Designing a minibinder against an antibiotic biosynthesis monooxygenase

A binder at this site must cover hydrophobic side chains while satisfying the backbone groups of an exposed strand and the charges scattered around it. The target is an antibiotic biosynthesis monooxygenase from Streptosporangiaceae, and the binder has 71 residues.

Target sequence: MLRVSVSKVRPEQVGRLRAWFAELSGPRRGELLATFVDEGVRHETVLLVPTSDGPLMVYVMEEEDPARSIAAFRDSAHPVDADHRAVLSAAFMGVAEYEVLLDVPAEPPADLSTGPSAEPPAARPSRPPAGGAAPGTP

Starting binder: MEKVTEKEIEELKEAKEILSALAKKKGDNGDIYFLVNELQSAVRLAKSGDFSKEDFKKLIEEFEKVVEENQ

The two are predicted to dock like this:
Amino acid sequence: MLRVSVSKVRPEQVGRLRAWFAELSGPRRGELLATFVDEGVRHETVLLVPTSDGPLMVYVMEEEDPARSIAAFRDSAHPVDADHRAVLSAAFMGVAEYEVLLDVPAEPPADLSTGPSAEPPAARPSRPPAGGAAPGTP
Amino acid sequence: MEKVTEKEIEELKEAKEILSALAKKKGDNGDIYFLVNELQSAVRLAKSGDFSKEDFKKLIEEFEKVVEENQ
Repeated sequence: MLRVSVSKVRPEQVGRLRAWFAELSGPRRGELLATFVDEGVRHETVLLVPTSDGPLMVYVMEEEDPARSIAAFRDSAHPVDADHRAVLSAAFMGVAEYEVLLDVPAEPPADLSTGPSAEPPAARPSRPPAGGAAPGTP
Repeated sequence: MEKVTEKEIEELKEAKEILSALAKKKGDNGDIYFLVNELQSAVRLAKSGDFSKEDFKKLIEEFEKVVEENQ
């Protein structure tokens, strides 16, 4: 499942955010990957988006169960997650509102196919999957 | 999984707005904005049927704790 979050961040914290994510992609990458196992994360992408009204930070998370992953990160005792939460707490100054215009998974959610009375997804997407990814599933 | 109701979705939205207003009043507000971000995600998940009543109960308990700690 994809989860997207869009946050307003303090302009003075952008340097620290960049240094932090460089650290996660480099010397602390192994620690980050260990958290993915415990939290059910398959792919984490973080964008910094400069705008005329200030910087936005966008998380795009591929997660088995986003509600579980959010709670697991909040409650995590991993030192890398404690440091991550501290970086975010220093940087956050709000959330950006957004409207979801399209959210169509290429494959049906597994729980739709597990109940005896559950309906299978009605149709294959009418749109060609030319830009579609083949996401890994654990 | 027992899904949250439309009323419960509105409670999540209201919790988000309450915490956003509280954060603007506080000088040390990073933890409040962390929970605001979680509430925004929860509203989205609830609208798509991916947020259970158990998840709702846990998140509302955290919201109430943060409000009480920052009155």

The binder lays its second helix across target strands and helices, with its first and third helices making peripheral contacts. All structures and effects described here come from computation, not from experiment. Each mutant is built on and compared with the template, the best design so far, and mutations always refer to the binder.

1. V36A/S48K is computed to be strongly favorable and becomes the template. In helix 2, alanine largely gives up the packing of valine on target V95, while lysine forms a salt bridge with target D103 where serine had no steady partner. Binder N37 also gains a hydrogen bond to the target G94 backbone. Charge pairing and reduced crowding may both contribute.

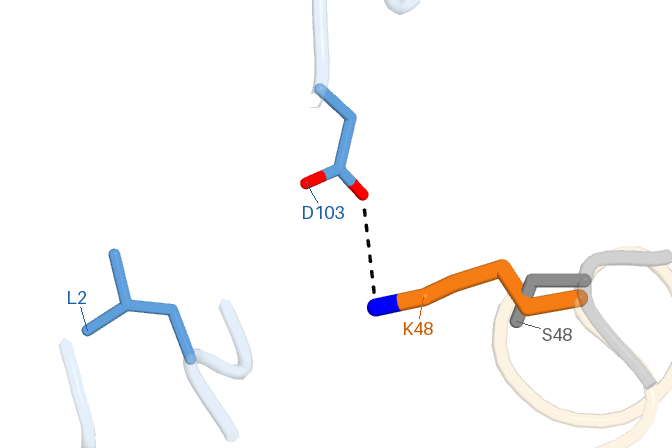
S48K near target L2 and D103, with the old side chain gray, the new one orange and target residues blue. In every panel, a dashed line is a polar contact in that particular model; the text goes by what most predictions agree on, which may be fewer bonds.

2. With A36W, the modelled interface deteriorates sharply. Tryptophan reaches target V95 and E97, but the binder shifts. Despite new contacts elsewhere, it loses the N37 bond to target G94 and the packing of F34 on target F73. The large ring probably keeps the helix from seating properly.

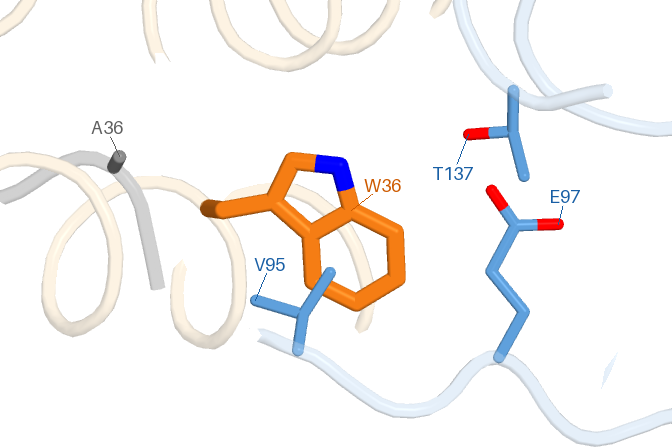
A36W with target V95, E97 and T137.

3. D31E/R44K leaves the predicted binding essentially unchanged, and the template is retained. At the start of helix 2, the longer glutamate loses the hydrogen bond to target S89. Further along, lysine trades packing on target V100 for packing and a backbone hydrogen bond at target Y98. Both charges are conserved, which may explain the tolerance.

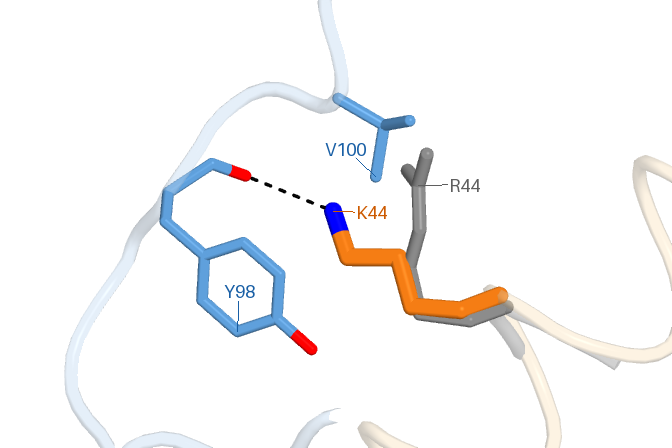
R44K with target Y98 and V100.

4. A36S/L45R is predicted to bind more weakly. Leucine had packed on target P66 and A67, a nonpolar patch poorly suited to a charge, and arginine finds no steady partner. In the shifted pose, serine meets target F92, while binder D31 and Y33 lose their hydrogen bonds to the target.

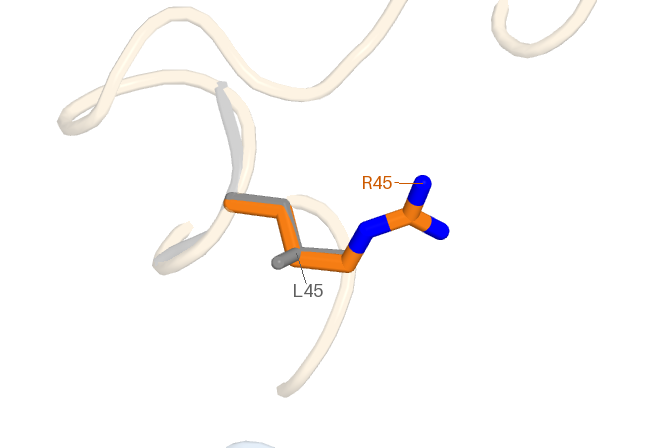
L45R, with the old binder superimposed on the new pose and no target residue near enough to draw.

5. F34Y/N37E is computed to be highly unfavorable. The helix 2 ring still lies against target F73, L88 and F92 but leaves R85 as the binder shifts. Glutamate bonds to target S5 in place of S7 and the G94 backbone. Unlike asparagine, it cannot donate a hydrogen bond, and burying its charge may be costly.

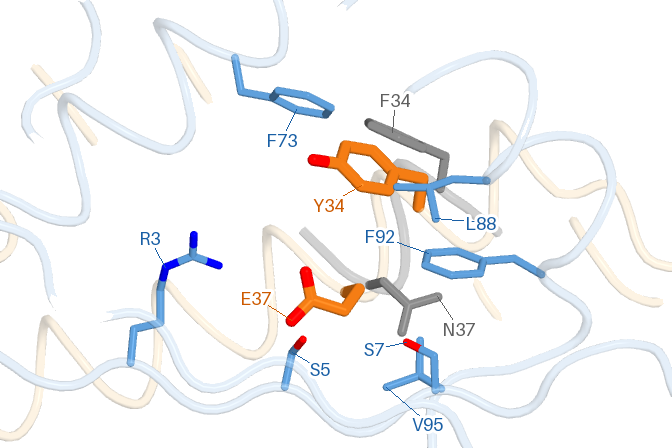
F34Y/N37E with target R3, S5, S7, F73, L88, F92 and V95.

6. The modelled interface deteriorates greatly with N29L/Q40I. Leucine loses the hydrogen bond from the binder loop to target R10. Isoleucine still packs on target V95 but cannot replace the glutamine bond to the target A96 backbone, and binder N37 loses its bond to target G94. Either missing amide could be responsible.

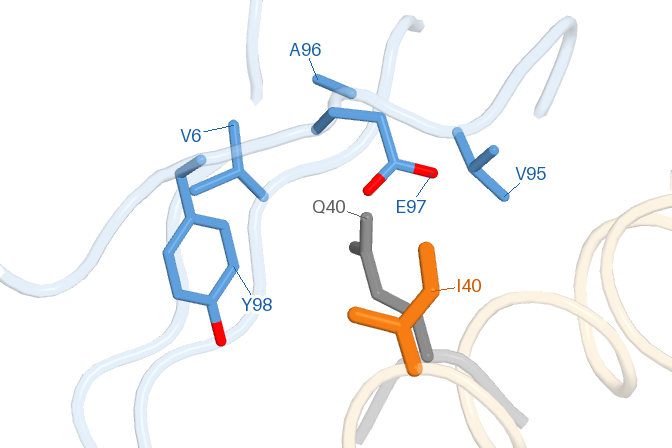
Q40I with target V6, V95, A96, E97 and Y98.

7. E17M/E38Y is computed to be unfavorable. Methionine removes a negative charge in helix 1 near target E97 but makes no steady contact. In helix 2, tyrosine keeps the packing on target I70 and loses the salt bridge to target R74, a loss that may outweigh any relief of repulsion.

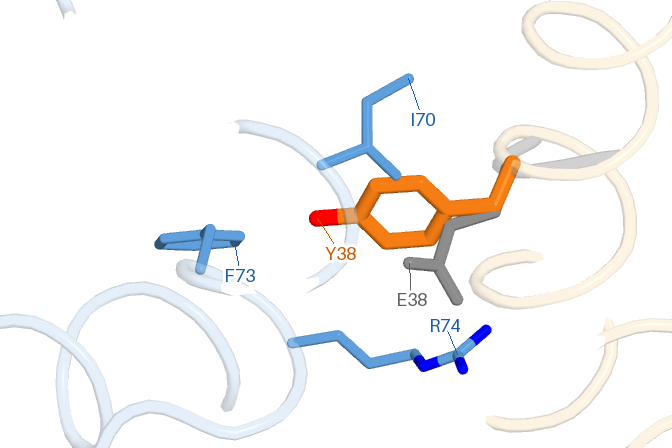
E38Y with target I70, F73 and R74.

8. E14A/R44N weakens the predicted binding. Position 14, in helix 1, has no steady target contact before or after. The short asparagine hydrogen-bonds to target Y98 but no longer packs on V100 as arginine did. The binder shifts and its Q40 loses the bond to target A96, suggesting that reach at position 44 helps hold the pose.

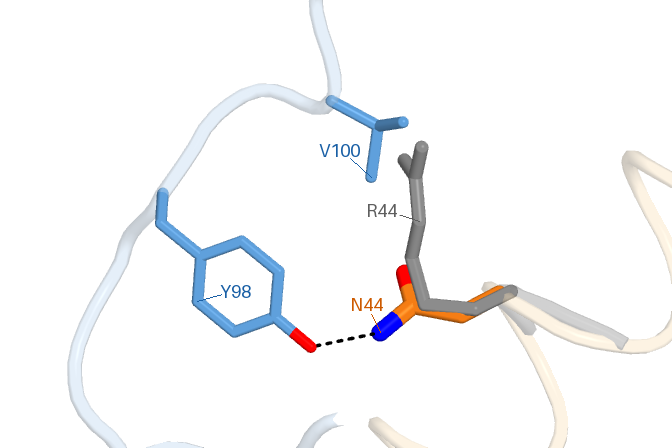
R44N with target Y98 and V100.

9. N37H/E62D is predicted to bind much more weakly. Histidine keeps the hydrogen bond to target S7 and adds packing, but loses the bond to the target G94 backbone. In helix 3, aspartate turns packing on target R74 into a salt bridge. The ring may fit poorly where the small amide linked two strands.

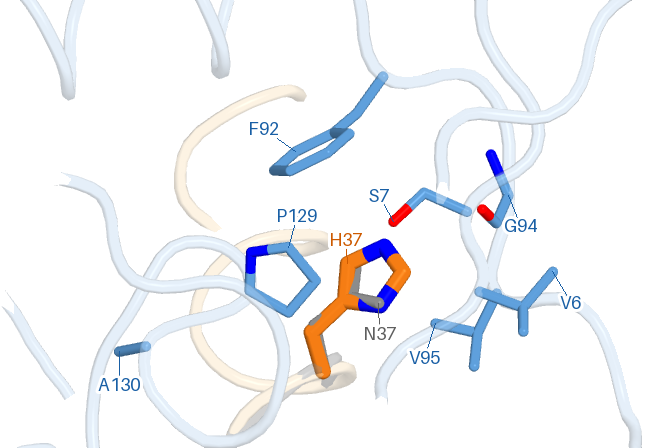
N37H with target V6, S7, F92, G94, V95, P129 and A130, the old binder superimposed on the new pose.

10. For Y33F/S41H/D50I, the modelled interface deteriorates severely. Phenylalanine still covers target F92, M93 and G94 but lacks the hydroxyl that bonded to the M93 backbone. Histidine presses on target R3, S5 and I70, which serine only grazed, and isoleucine keeps the loop contact with target M1. Binder N37 loses both its hydrogen bonds, perhaps through crowding one turn away.

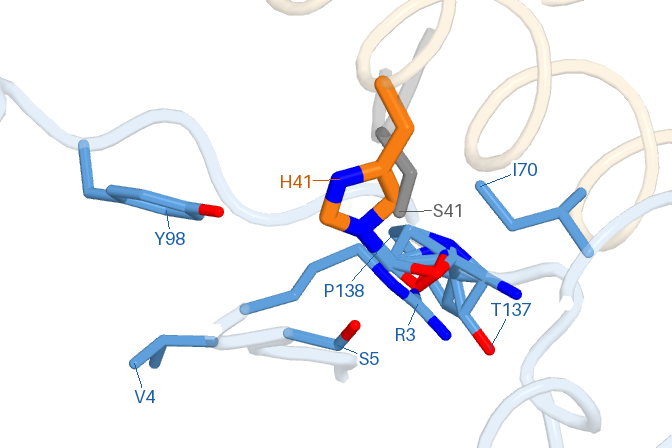
S41H with target R3, V4, S5, I70, Y98, T137 and P138.

11. N37H/R44F is computed to be very unfavorable. Here histidine preserves the bonds to both target S7 and G94, and phenylalanine packs on target V100 as arginine did. Binder L45 loses target A67, but the contacts do not readily explain so large a decline.

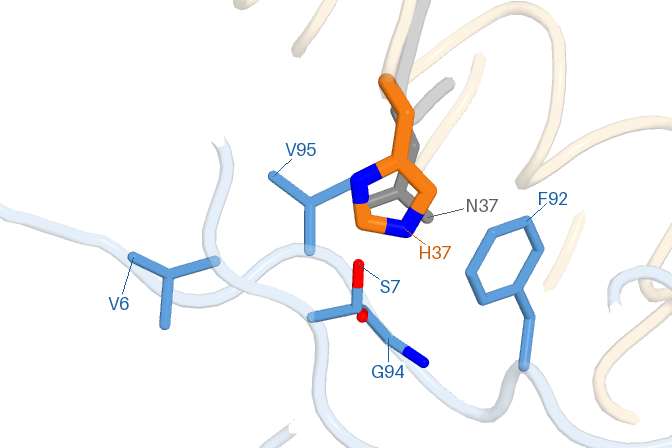
N37H with target V6, S7, F92, G94 and V95.

12. D31Y/R44F/K48R is predicted to bind far more weakly. Tyrosine loses the hydrogen bond to target S89, and the pose shifts. Arginine preserves the salt bridge to target D103 and adds a bond to the target L2 backbone. Phenylalanine packs on target V100 and D103, where an uncharged ring may be a poor neighbor for the carboxylate.

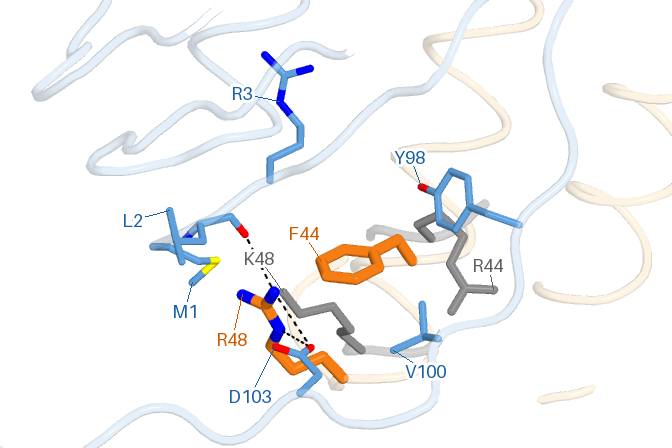
R44F/K48R with target M1, L2, R3, Y98, V100 and D103.

13. With Y33K, the modelled interface deteriorates drastically, and the binder can no longer be placed with confidence. Tyrosine had covered target F92, M93 and G94 and bonded to the M93 backbone. A flexible, charged chain presumably cannot replace that flat surface.

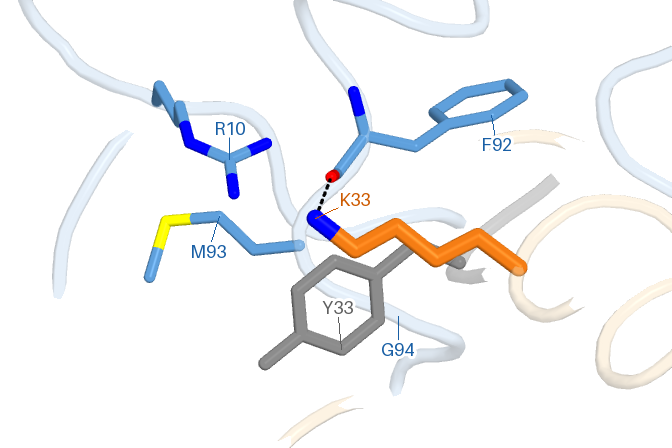
Y33K with target R10, F92, M93 and G94.

14. F34W is computed to be strongly unfavorable. Tryptophan retains target F73, L88 and F92 but loses R85, the pose shifts, and binder N37 loses its bond to target G94. Together with F34Y, this suggests a pocket with little room beyond a phenyl ring.

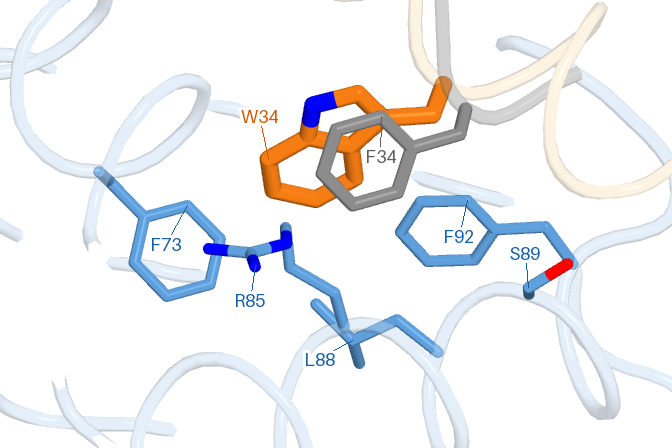
F34W with target F73, R85, L88, S89 and F92.

15. Y33F/A36V greatly weakens the predicted binding. Phenylalanine keeps the ring packing but drops the hydrogen bond to target M93. Valine again packs on target V95, and the bond from binder N37 to target G94 disappears. That bond is also absent with W36 and the original V36, so bulk here probably obstructs it, although the missing hydroxyl may share the cost.

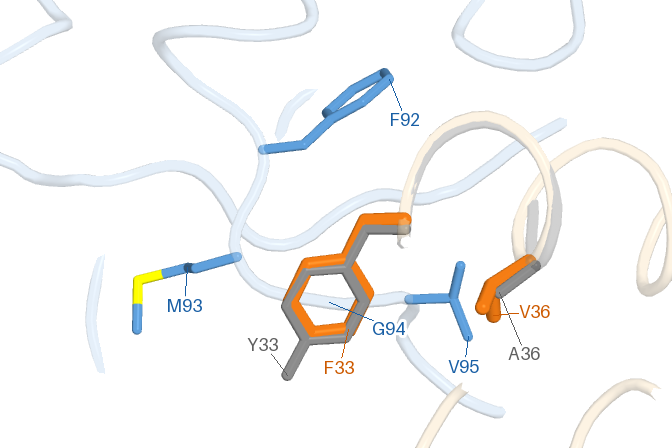
Y33F/A36V with target F92, M93, G94 and V95, the old binder superimposed on the new pose.

16. Q40N is predicted to bind more tightly and becomes the template. Like glutamine, asparagine packs on target V95 and hydrogen-bonds to the target A96 backbone. The contacts alone do not explain the gain, but a shorter chain may sacrifice less flexibility to make them.

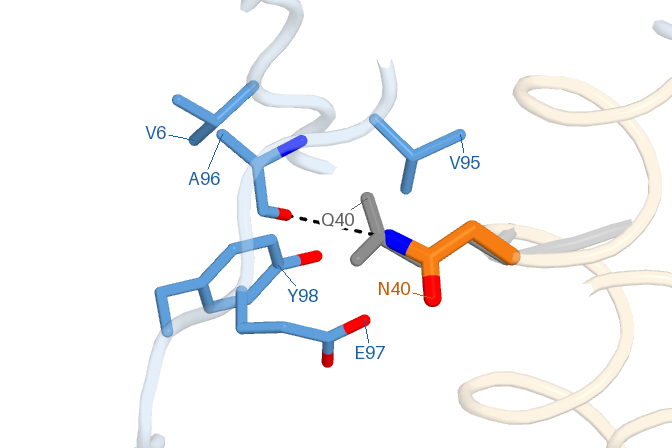
Q40N with target V6, V95, A96, E97 and Y98.

17. E38K/D50M/E54K is computed to be highly unfavorable. Lysine 38 still packs on target I70 but replaces the salt bridge to target R74 with opposed positive charges, the likeliest cause. Methionine packs on target M1, and position 54, in helix 3, stays without a steady partner. A new salt bridge from binder E62 to target R74 does not compensate.

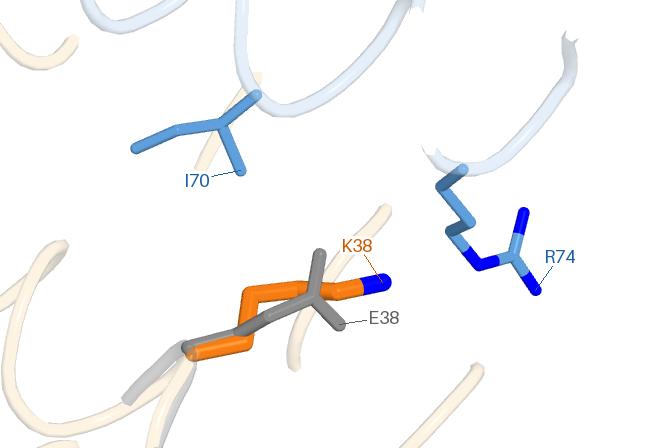
E38K with target I70 and R74.

18. The modelled interface deteriorates with N40Q/S41Q. The reversal at position 40 keeps the same contacts. Glutamine 41 packs on target R3 and S5 and bonds to target Y98 and the V4 backbone, but binder N37 loses its bond to target G94. The reversal may itself explain the decline, so the cost of enlarging S41 is uncertain.

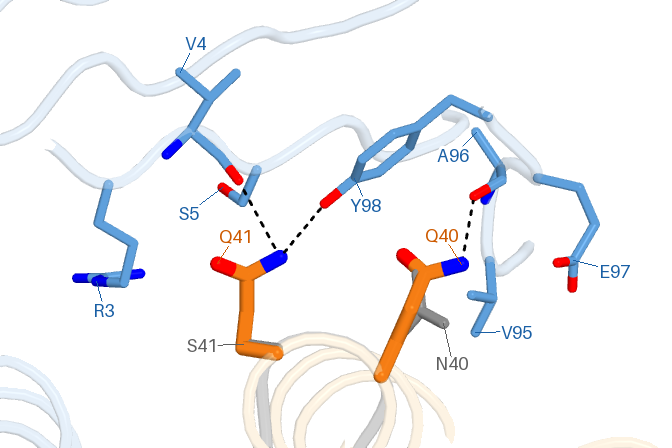
N40Q/S41Q with target R3, V4, S5, V95, A96, E97 and Y98.

19. With S20I/D50Q/D55H, the modelled interface improves, giving a new template. Three glancing contacts become packing: isoleucine in helix 1 on target V95, glutamine in the loop on target M1, and histidine in helix 3 on target A67. The pose shifts, and binder R44 gains a hydrogen bond to target Y98. Fuller coverage of the rim plausibly helps, though no single mutation can be credited.

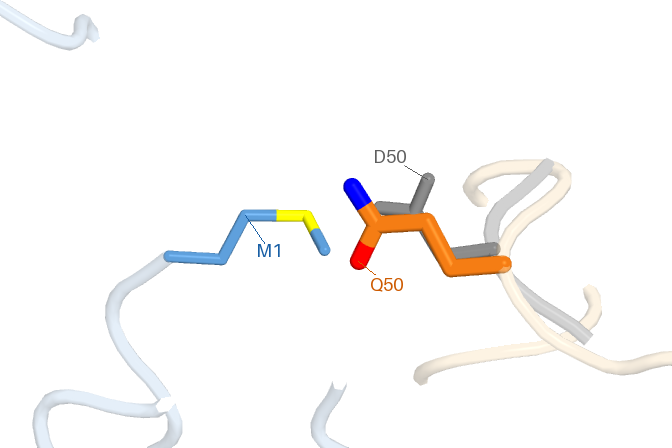
D50Q with target M1.

The best design carries S20I/V36A/Q40N/S48K/D50Q/D55H. It has a confidently modelled interface and is predicted to bind much more tightly than the starting binder.

Final binder: MEKVTEKEIEELKEAKEILIALAKKKGDNGDIYFLANELNSAVRLAKKGQFSKEHFKKLIEEFEKVVEENQ

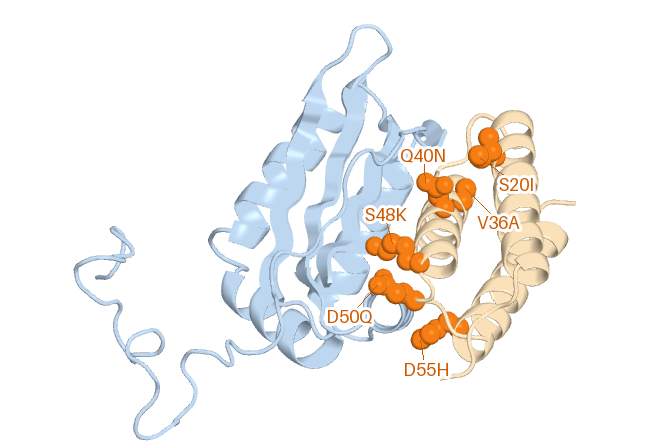
The final complex, with the target pale blue, the binder pale orange and side chains that differ from the start as orange spheres.

The predictions favor a closely fitted helix 2, anchored by tyrosine at binder position 33 over target F92, M93 and G94, and phenylalanine at 34 against target F73, R85, L88 and F92. They favor alanine at 36, asparagine at 37 to link target S7 and G94, and asparagine at 40 beside target V95. The backbone hydrogen bonds from positions 33 and 40 are absent from the final model, so their importance is less certain.

Around this core, the preferred designs pair binder E38 with target R74 and binder K48 with target D103, and keep a long basic side chain at 44 and leucine at 45. Added packing on target V95, M1 and A67 from positions 20, 50 and 55 is favorable as a set. The models argue against larger rings at 34, lysine at 33 and bulk at 36. Less directly, because other mutations accompany them, they disfavor replacing N37, enlarging S41, removing the negative charge at 38 and placing an aromatic ring at 44.